Side-chain edits in a nanobody modelled against a bacterial SiaC family protein

The site posed a problem of mixed chemistry. Its loops set aromatic rings among small polar and charged side chains, and its helices placed hydrocarbon beside carboxylates. Covering such a surface means shielding the nonpolar parts from water without leaving polar groups short of partners. The target was a bacterial SiaC family regulatory phosphoprotein domain-containing protein, possibly just one domain of it, and the binder was a nanobody (VHH). All structures and binding outcomes here came from prediction, and none was measured.

Target sequence: MAFYLEKQKTVSTPYILVDEDKKYMKMEGRSFHENVAEFFREINDWLDGYLAPDFGSFTFDCELNYFNSSTAKLLLNMLMKMDKYASAEKKVTVNWITTESNEIIIECGEDFREEVNNLNFNLVINSEIPQH

Starting nanobody: EVQLVESGGGVVQPGGSLRLSCAASGSIDSIIPMAWYRQAPGKQRELVALIADDGSIESADSVKGRFTISRVNAKDTVYLQMNSLRPEDTALYYCYMNIIQRRRLVDYWGQGTLVTVSS

The two are predicted to dock like this:
């Protein structure tokens, strides 16, 4: 039975979608809650099972506007887990999505990209196109 | 380097009000999410309220309707308006933010301001 999880965002916790049938995970919003490990426990448990066999491919879209250092550690651990299993036959893509004005998230993304080797880490920086 | 300085703590009777302030030192070019935490003796530090970069707010269930976080435009200052105070609100209140510093996400905490609610 394919795993499916969807949680609506709050001010302090992100929107979460995990759709195993689509080989896809999305996070969007903010993560300030002090008990972030418990909040993400279900996702981490699923990920441990999903990445171990020949899963084929996996895409993670991360569009976080801001997060605390506990979330940063959790995200890095998740990325390193994905990186461990990524290969030419087990393609993992991470899209780190933000805007050009969000310097903190851009720098975090650059730092995380330096820590991974096998997965395809894309910094996706959206900008406002000058109108005129 | 960023430093956070809290003020406004004190002793107040149950049902009273206090307003805490937190000023961030150093030039911060953008609006940064900021939060208030509290720690009562013998307890873990807990989130009280936060204000995000877009002005949206969140409060712990235990203080909803009584405490309000706000930010003053053009200042690196946040406030916590505390109304209808109860003895269980007695705690050391900390201001919090994080920023990227030297390519790392770094949490900053103030030294805290004490709030005592007693008759």
């Amino acid at each position: 039975m394919a795993f499916y999880l969807e949680k609506q965002k709050t001010v302090s916790t992100p929107y979460i979608l995990v759709d195993e049938d689509k080989k896809y995970m999305k996070m969007e919003g903010r993560s300030f809650h002090e008990n972030v490990a418990e909040f993400f426990r279900e996702i981490n448990d699923w990920l441990d099972g999903y990445l171990a066999p020949d899963f084929g491919s996996f895409t993670f879209d991360c569009e976080l506007n801001y997060f605390n250092s506990s979330t940063a550690k959790l995200l890095l651990n998740m990325l390193m887990k994905m990186d461990k299993y990524a290969s030419a036959e087990k393609k993992v893509t991470v899209n780190w999505i933000t805007t050009e004005s969000n310097e903190i998230i851009i720098e975090c993304g650059e730092d995380f990209r330096e820590e991974v080797n096998n997965l395809n880490f894309n910094l996706v920086i959206n900008s406002e196109i000058p109108q005129h | 380097e960023v430093q956070l300085v809290e003020s406004g703590g004190g002793v107040v009777q149950p049902g009273g009000s206090l307003r805490l302030s937190c000023a961030a030192s150093g030039s911060i070019d953008s609006i940064i999410p900021m939060a208030w935490y509290r720690q009562a003796p013998g307890k873990q530090r807990e989130l009280v309220a936060l204000i995000a970069d877009d002005g949206s707010i969140e409060s712990a269930d235990s203080v909803k309707g009584r405490f309000t976080i706000s930010r003053v435009n053009a200042k690196d200052t946040v406030y916590l308006q505390m109304n209808s105070l109860r003895p269980e609100d007695t705690a050391l209140y900390y201001c919090y933010m994080n920023i990227i510093q030297r390519r790392r996400l770094v949490d900053y905490w103030g030294q805290g301001t004490l709030v005592t609610v007693s008759s």

Numbering ran sequentially along each chain, not by an antibody convention. In the starting model, binder P33 in CDR1 lay against target Y66, and binder L50 in CDR2 against target F32. CDR3 supplied the other main contacts, reaching from target Y66 and S69 to an acidic stretch that included D111 and E114. Each round edited the baseline, meaning the best design so far, and was compared with it.

Round 1 evaluated S56L and E58L in CDR2 with N98L and L105Y in CDR3, and this binder was predicted to bind more weakly than the baseline. Binder N98 had touched target Y66 and hydrogen-bonded to the F67 backbone, while binder L105 had rested on target F67 and C108. The CDR2 pair had made little contact. The variant could not be placed reliably, and no single edit could be blamed.

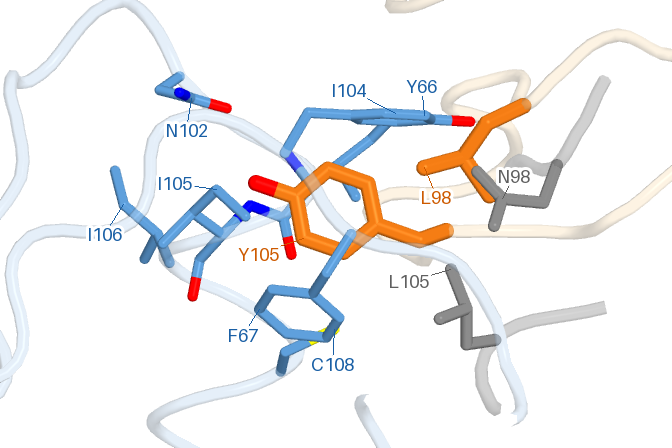
L105Y and N98L laid onto the earlier pose near target Y66, F67, I104 and C108, with old side chains gray, new ones orange and target residues blue. The close-ups each come from a single predicted structure, whose polar contacts are dashed; the text follows the consensus of the predictions, so the two can differ.

In round 2, R102G in CDR3 roughly matched the baseline in predicted binding. Neither side chain held a steady contact, which suggested that the arginine was dispensable. The pose shifted, with binder N98 trading its backbone hydrogen bond for contact with target N68, and binder I100 leaving target E107. The edit was not kept.

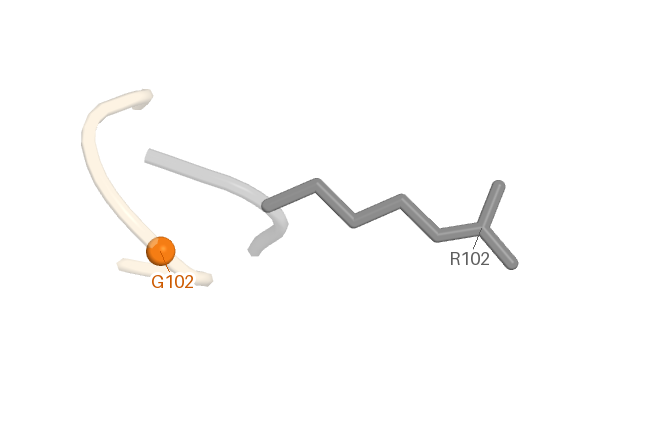
R102G, with the old binder laid onto the new pose and no target residue close enough to draw.

For round 3, the model suggested that L50M hindered recognition of the target. The leucine had leaned on target F32, and with methionine no dependable pose emerged. Both are hydrophobic, so the longer, more flexible chain may have fitted the ring less well.

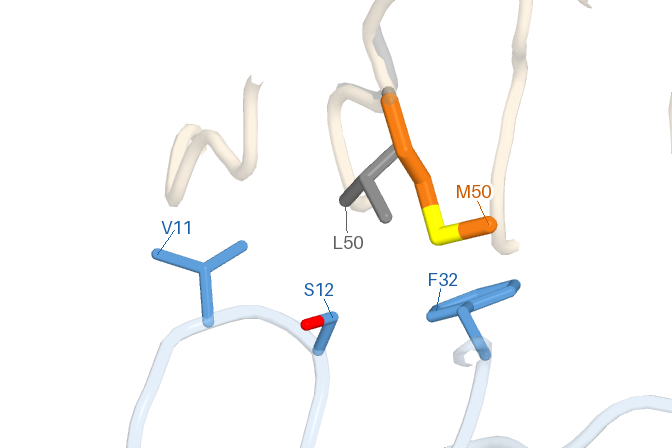
L50M laid onto the earlier pose beside target V11, S12 and F32.

In round 4, P33R, M97Q, N98D and D107G together seemed highly unfavorable to predicted binding. Binder P33, N98 and, marginally, M97 had all met target Y66, and binder D107 had hydrogen-bonded to target S69. No convincing complex formed. Putting charges around an aromatic ring while deleting a hydrogen-bonding side chain was plausibly costly, although the effects were not separated.

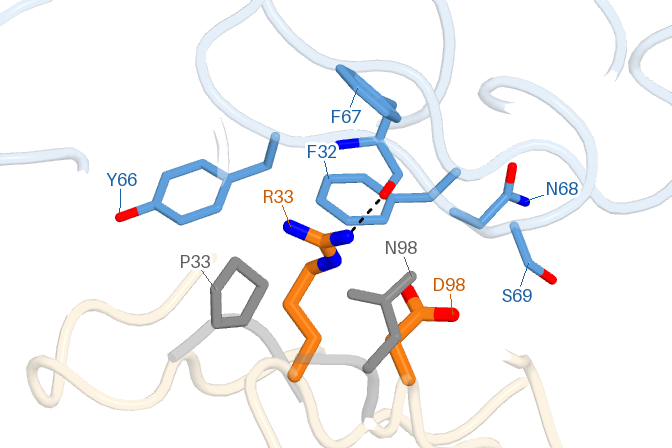
P33R and N98D with target F32, Y66, F67, N68 and S69.

Round 5, S56W, was likely a large setback for predicted binding. This CDR2 serine had no steady target contact and the variant had no trustworthy pose, so contacts did not explain the result. The bulky indole may have crowded the nearby target loops.

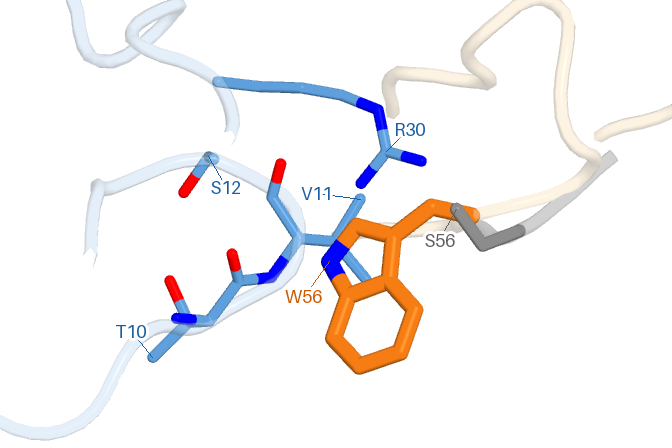
S56W laid onto the earlier pose near target T10, V11, S12 and R30.

Round 6 evaluated P33A with R104Y, giving a binder expected to bind more weakly than the baseline. The proline had covered part of target Y66, whereas the CDR3 arginine had only grazed target D111. The variant's placement was uncertain, and either edit could have been responsible.

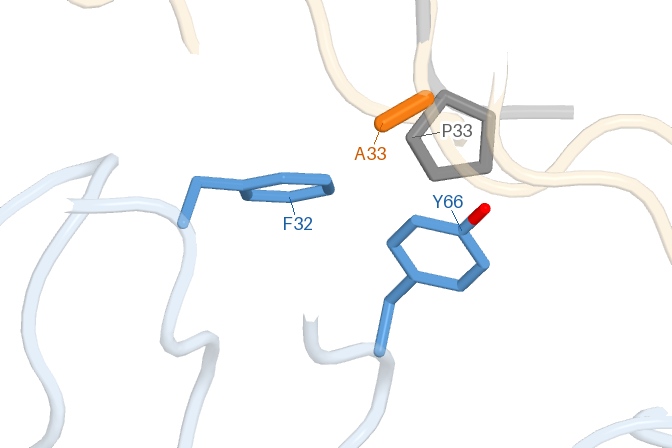
P33A laid onto the earlier pose beside target F32 and Y66.

In round 7, D107N underperformed the baseline in the prediction. The aspartate had hydrogen-bonded to target S69, and its amide counterpart yielded no reliable pose. As the two are nearly the same size, the result suggested that a charged acceptor suited the serine better.

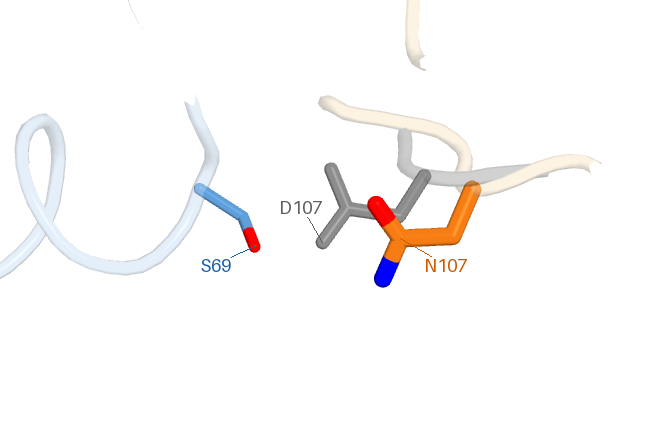
D107N beside target S69.

For round 8, the model suggested that I100R with R103L impaired recognition. Binder I100 had lain against target I104 and E107, and binder R103 had formed salt bridges with target D111 and E114. The edits swapped the places of a hydrophobic group and a positive charge in CDR3, and the resulting binding mode was unresolved. The starting design remained the baseline.

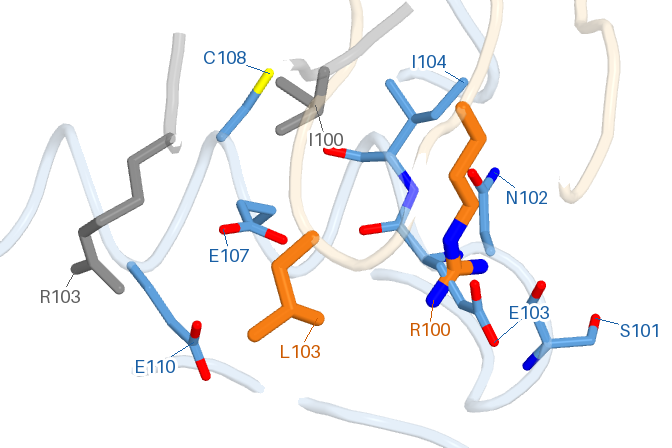
I100R and R103L laid onto the earlier pose near target E103, I104, E107 and E110.

In round 9, N98L alone seemed highly favorable to predicted binding, and it became the baseline. The asparagine's contacts with target Y66 and the F67 backbone gave way to leucine contacts with target F32 and N68, and the pose shifted. Binder I32 took over from P33 on target Y66. In the framework, binder Y37 gained a hydrogen bond to the target E34 backbone and binder L47 met target H33. Binder I100 lost target E107, and binder R103 lost its salt bridge to target D111.

A nonpolar side chain at 98 apparently suited these aromatic surroundings enough to outweigh the polar contacts surrendered. The same edit had been part of round 1, where its companions had presumably masked the benefit.

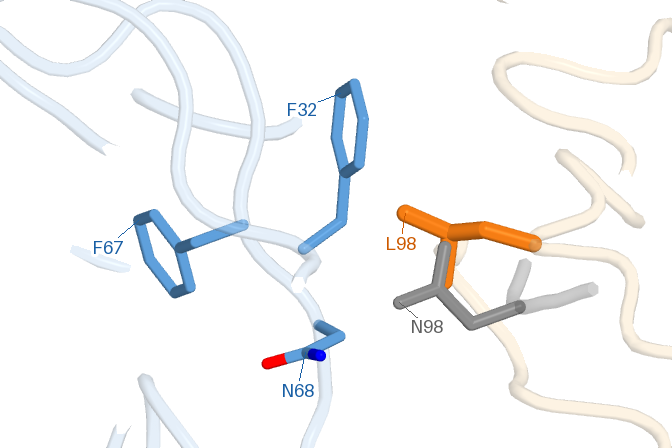
N98L with target F32, F67 and N68, the old binder laid onto the new pose.

Round 10, R104Y alone, was likely a setback for predicted binding. Arginine and tyrosine each only brushed target I104, although binder D107 lost some contact with target S69. The local contacts offered no clear explanation.

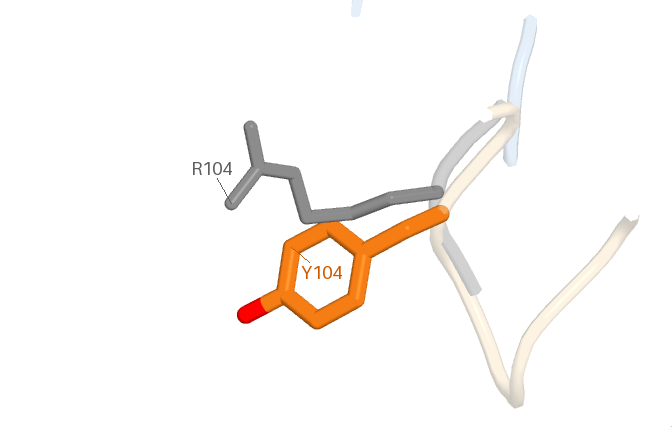
R104Y, with no target residue close enough to draw.

Round 11 evaluated A52G in CDR2, and this binder was computed to bind more weakly than the baseline. The alanine had lightly touched target V11, R30 and F32, whereas glycine made no steady contact. Binder I32 gained target F32, but binder L47 lost target H33. The methyl group may have filled a small space or restrained the loop.

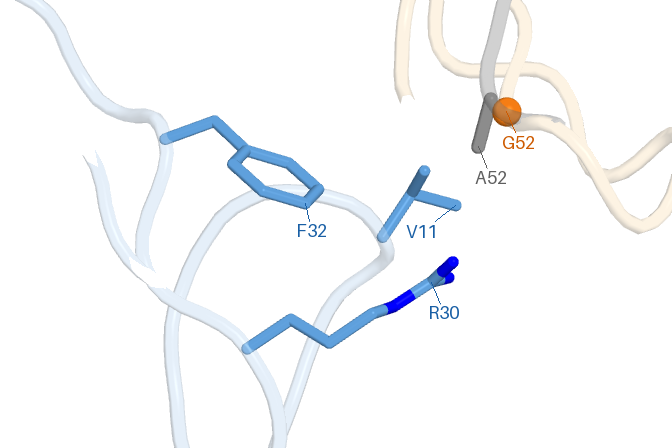
A52G near target V11, R30 and F32.

In round 12, L50D, D54F, L105F and D107R fell far short of the baseline in predicted binding. Binder L50 had covered target F32, and binder D54 had formed a salt bridge with target R30. Binder L105 had rested on target Y66 and I104, while binder D107 had hydrogen-bonded to both the side chain and backbone of target S69. No credible pose survived. Losing two paired carboxylates, putting a charge against a ring and enlarging a leucine could each have contributed.

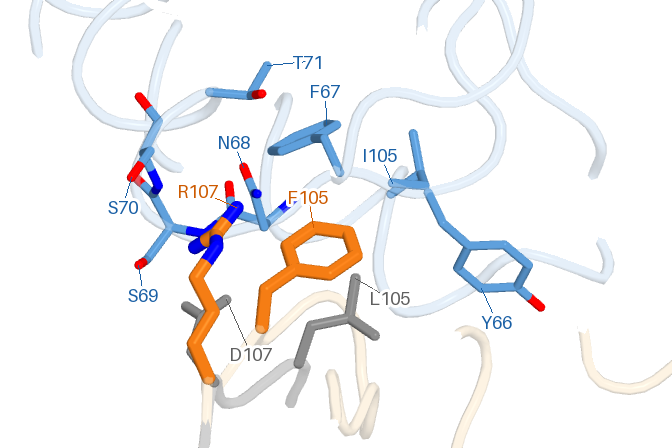
D107R and L105F laid onto the earlier pose near target Y66, F67, N68 and S69.

For round 13, the model suggested that I100P with R103L enhanced recognition, and both were carried forward. Proline touched target I104 more lightly than isoleucine had. Leucine replaced the arginine's salt bridge to target E103 with packing against E103 and E107, presumably along their hydrocarbon stems. Binder P33 displaced I32 on target Y66, binder L50 gained target V11 and S12, and binder E58 lost a hydrogen bond to the S12 backbone. Proline may have stiffened CDR3, but neither edit was isolated. Round 8 had tested R103L with a different partner and baseline.

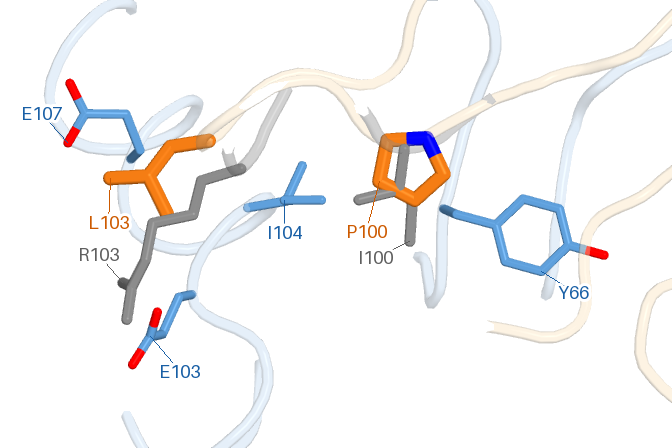
R103L and I100P with target Y66, E103, I104 and E107.

In round 14, D54L with L103D seemed very unfavorable to predicted binding. Position 54 lost its salt bridge to target R30, as did binder D53, which gained a backbone hydrogen bond to target Y66. Aspartate at 103 made only glancing contact with target I104 and E107, where leucine had packed on E103 and E107. Both a broken charge pair and repulsion from the acidic helix were plausible causes.

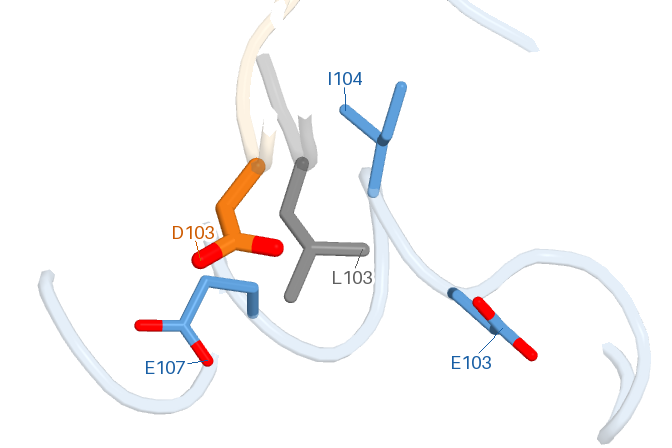
L103D beside target E103, I104 and E107.

Round 15, S56D with R104Y, was likely a wash for predicted binding and was not kept. Position 56 stayed against target V11, while its hydrogen bond to target R30 became a salt bridge. Position 104 exchanged a salt bridge to target D111 for a hydrogen bond, and added contact with target E107. Binder E58 lost a hydrogen bond to target S12. Given round 10, a gain at 56 may have offset a cost at 104.

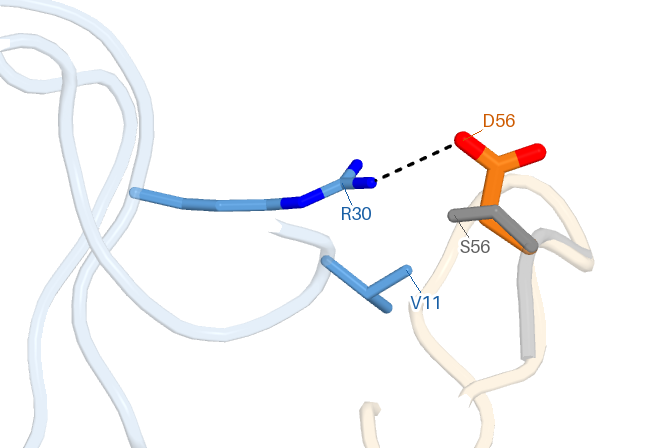
S56D beside target V11 and R30.

Round 16 evaluated P100R, and this binder was predicted to bind far more weakly than the baseline. Where proline had only skimmed target I104, arginine lay against it and formed a salt bridge with target E103. Binder I32, E58 and L98 also gained contacts. However, binder P33 left target Y66, binder L50 left target V11, and binder Y37 lost its hydrogen bond to the target E34 backbone. The long, charged side chain seemed to buy local contacts by disturbing the wider fit.

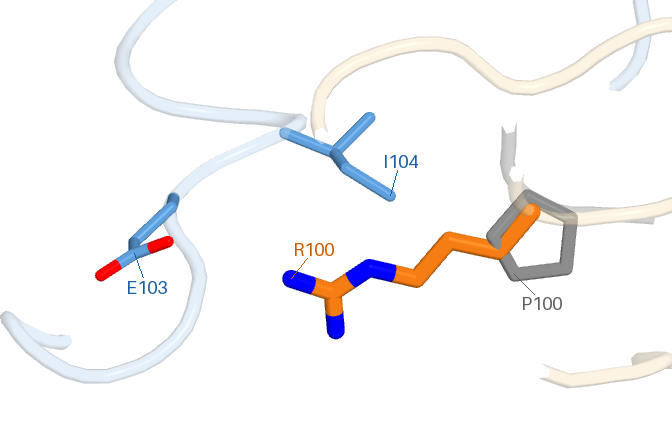
P100R beside target E103 and I104.

In round 17, I32L, P33A, L50T and S56D outperformed the baseline in the prediction, and all were kept. Binder I32 had made no steady contact, but L32 packed on target Y66 and formed a backbone hydrogen bond to it. Binder A33 released that ring while retaining target F32. Binder T50 kept target V11 but gave up S12 and F32, and binder D56 again turned a hydrogen bond with target R30 into a salt bridge.

Binder E58 moved its hydrogen bond from target S12 to the V11 backbone, while binder A52 lost target F32 and binder D53 lost its salt bridge to R30. Smaller residues at 33 and 50 may have let the loops settle differently, but the gain belonged to the set as a whole.

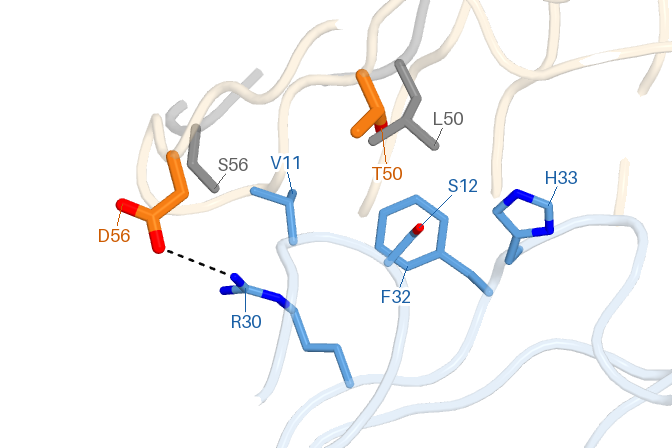
L50T and S56D with target V11, S12, R30, F32 and H33.

This design was the best overall, with a confidently modelled interface and far better predicted binding than the start. It carried I32L, P33A, L50T, S56D, N98L, I100P and R103L.

Final nanobody: EVQLVESGGGVVQPGGSLRLSCAASGSIDSILAMAWYRQAPGKQRELVATIADDGDIESADSVKGRFTISRVNAKDTVYLQMNSLRPEDTALYYCYMLIPQRLRLVDYWGQGTLVTVSS

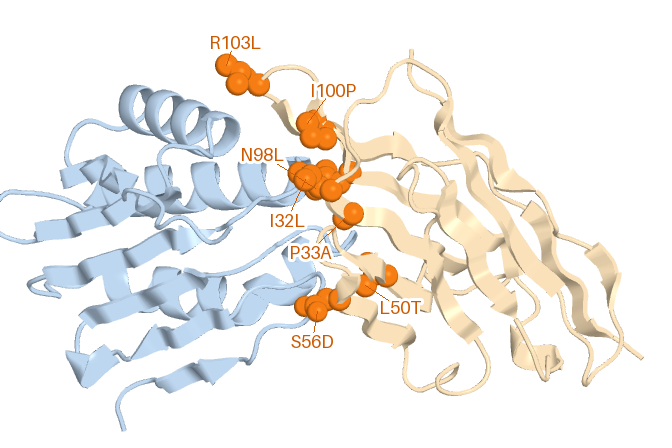
The whole final complex, with the target pale blue, the binder pale orange and side chains that differ from the start as orange spheres.

The predictions favored aliphatic cover for target Y66, supplied by binder L32, L98 and L105, with leucine at 98 the clearest single gain. They favored compact nonpolar residues against the target's E103, I104 and E107 helix, namely binder P100 and L103. Carboxylates suited binder 54 and 56 opposite target R30, and binder 107 opposite target S69. Small side chains at binder 33, 50 and 52 fitted against target F32, V11 and R30, respectively. Framework Y37, R45, L47 and W109 engaged target H33 and E34, but were never varied.

The predictions argued against tryptophan at binder 56, methionine at 50, glycine at 52, arginine at 100 and asparagine at 107, and on mixed evidence against tyrosine at 104. Removing the acid at 54 or adding one at 103 also looked unfavorable, though these were tested only alongside other edits. Overall, the modelled site favored close nonpolar fit with well-placed acids, and an added salt bridge did not by itself ensure better predicted binding.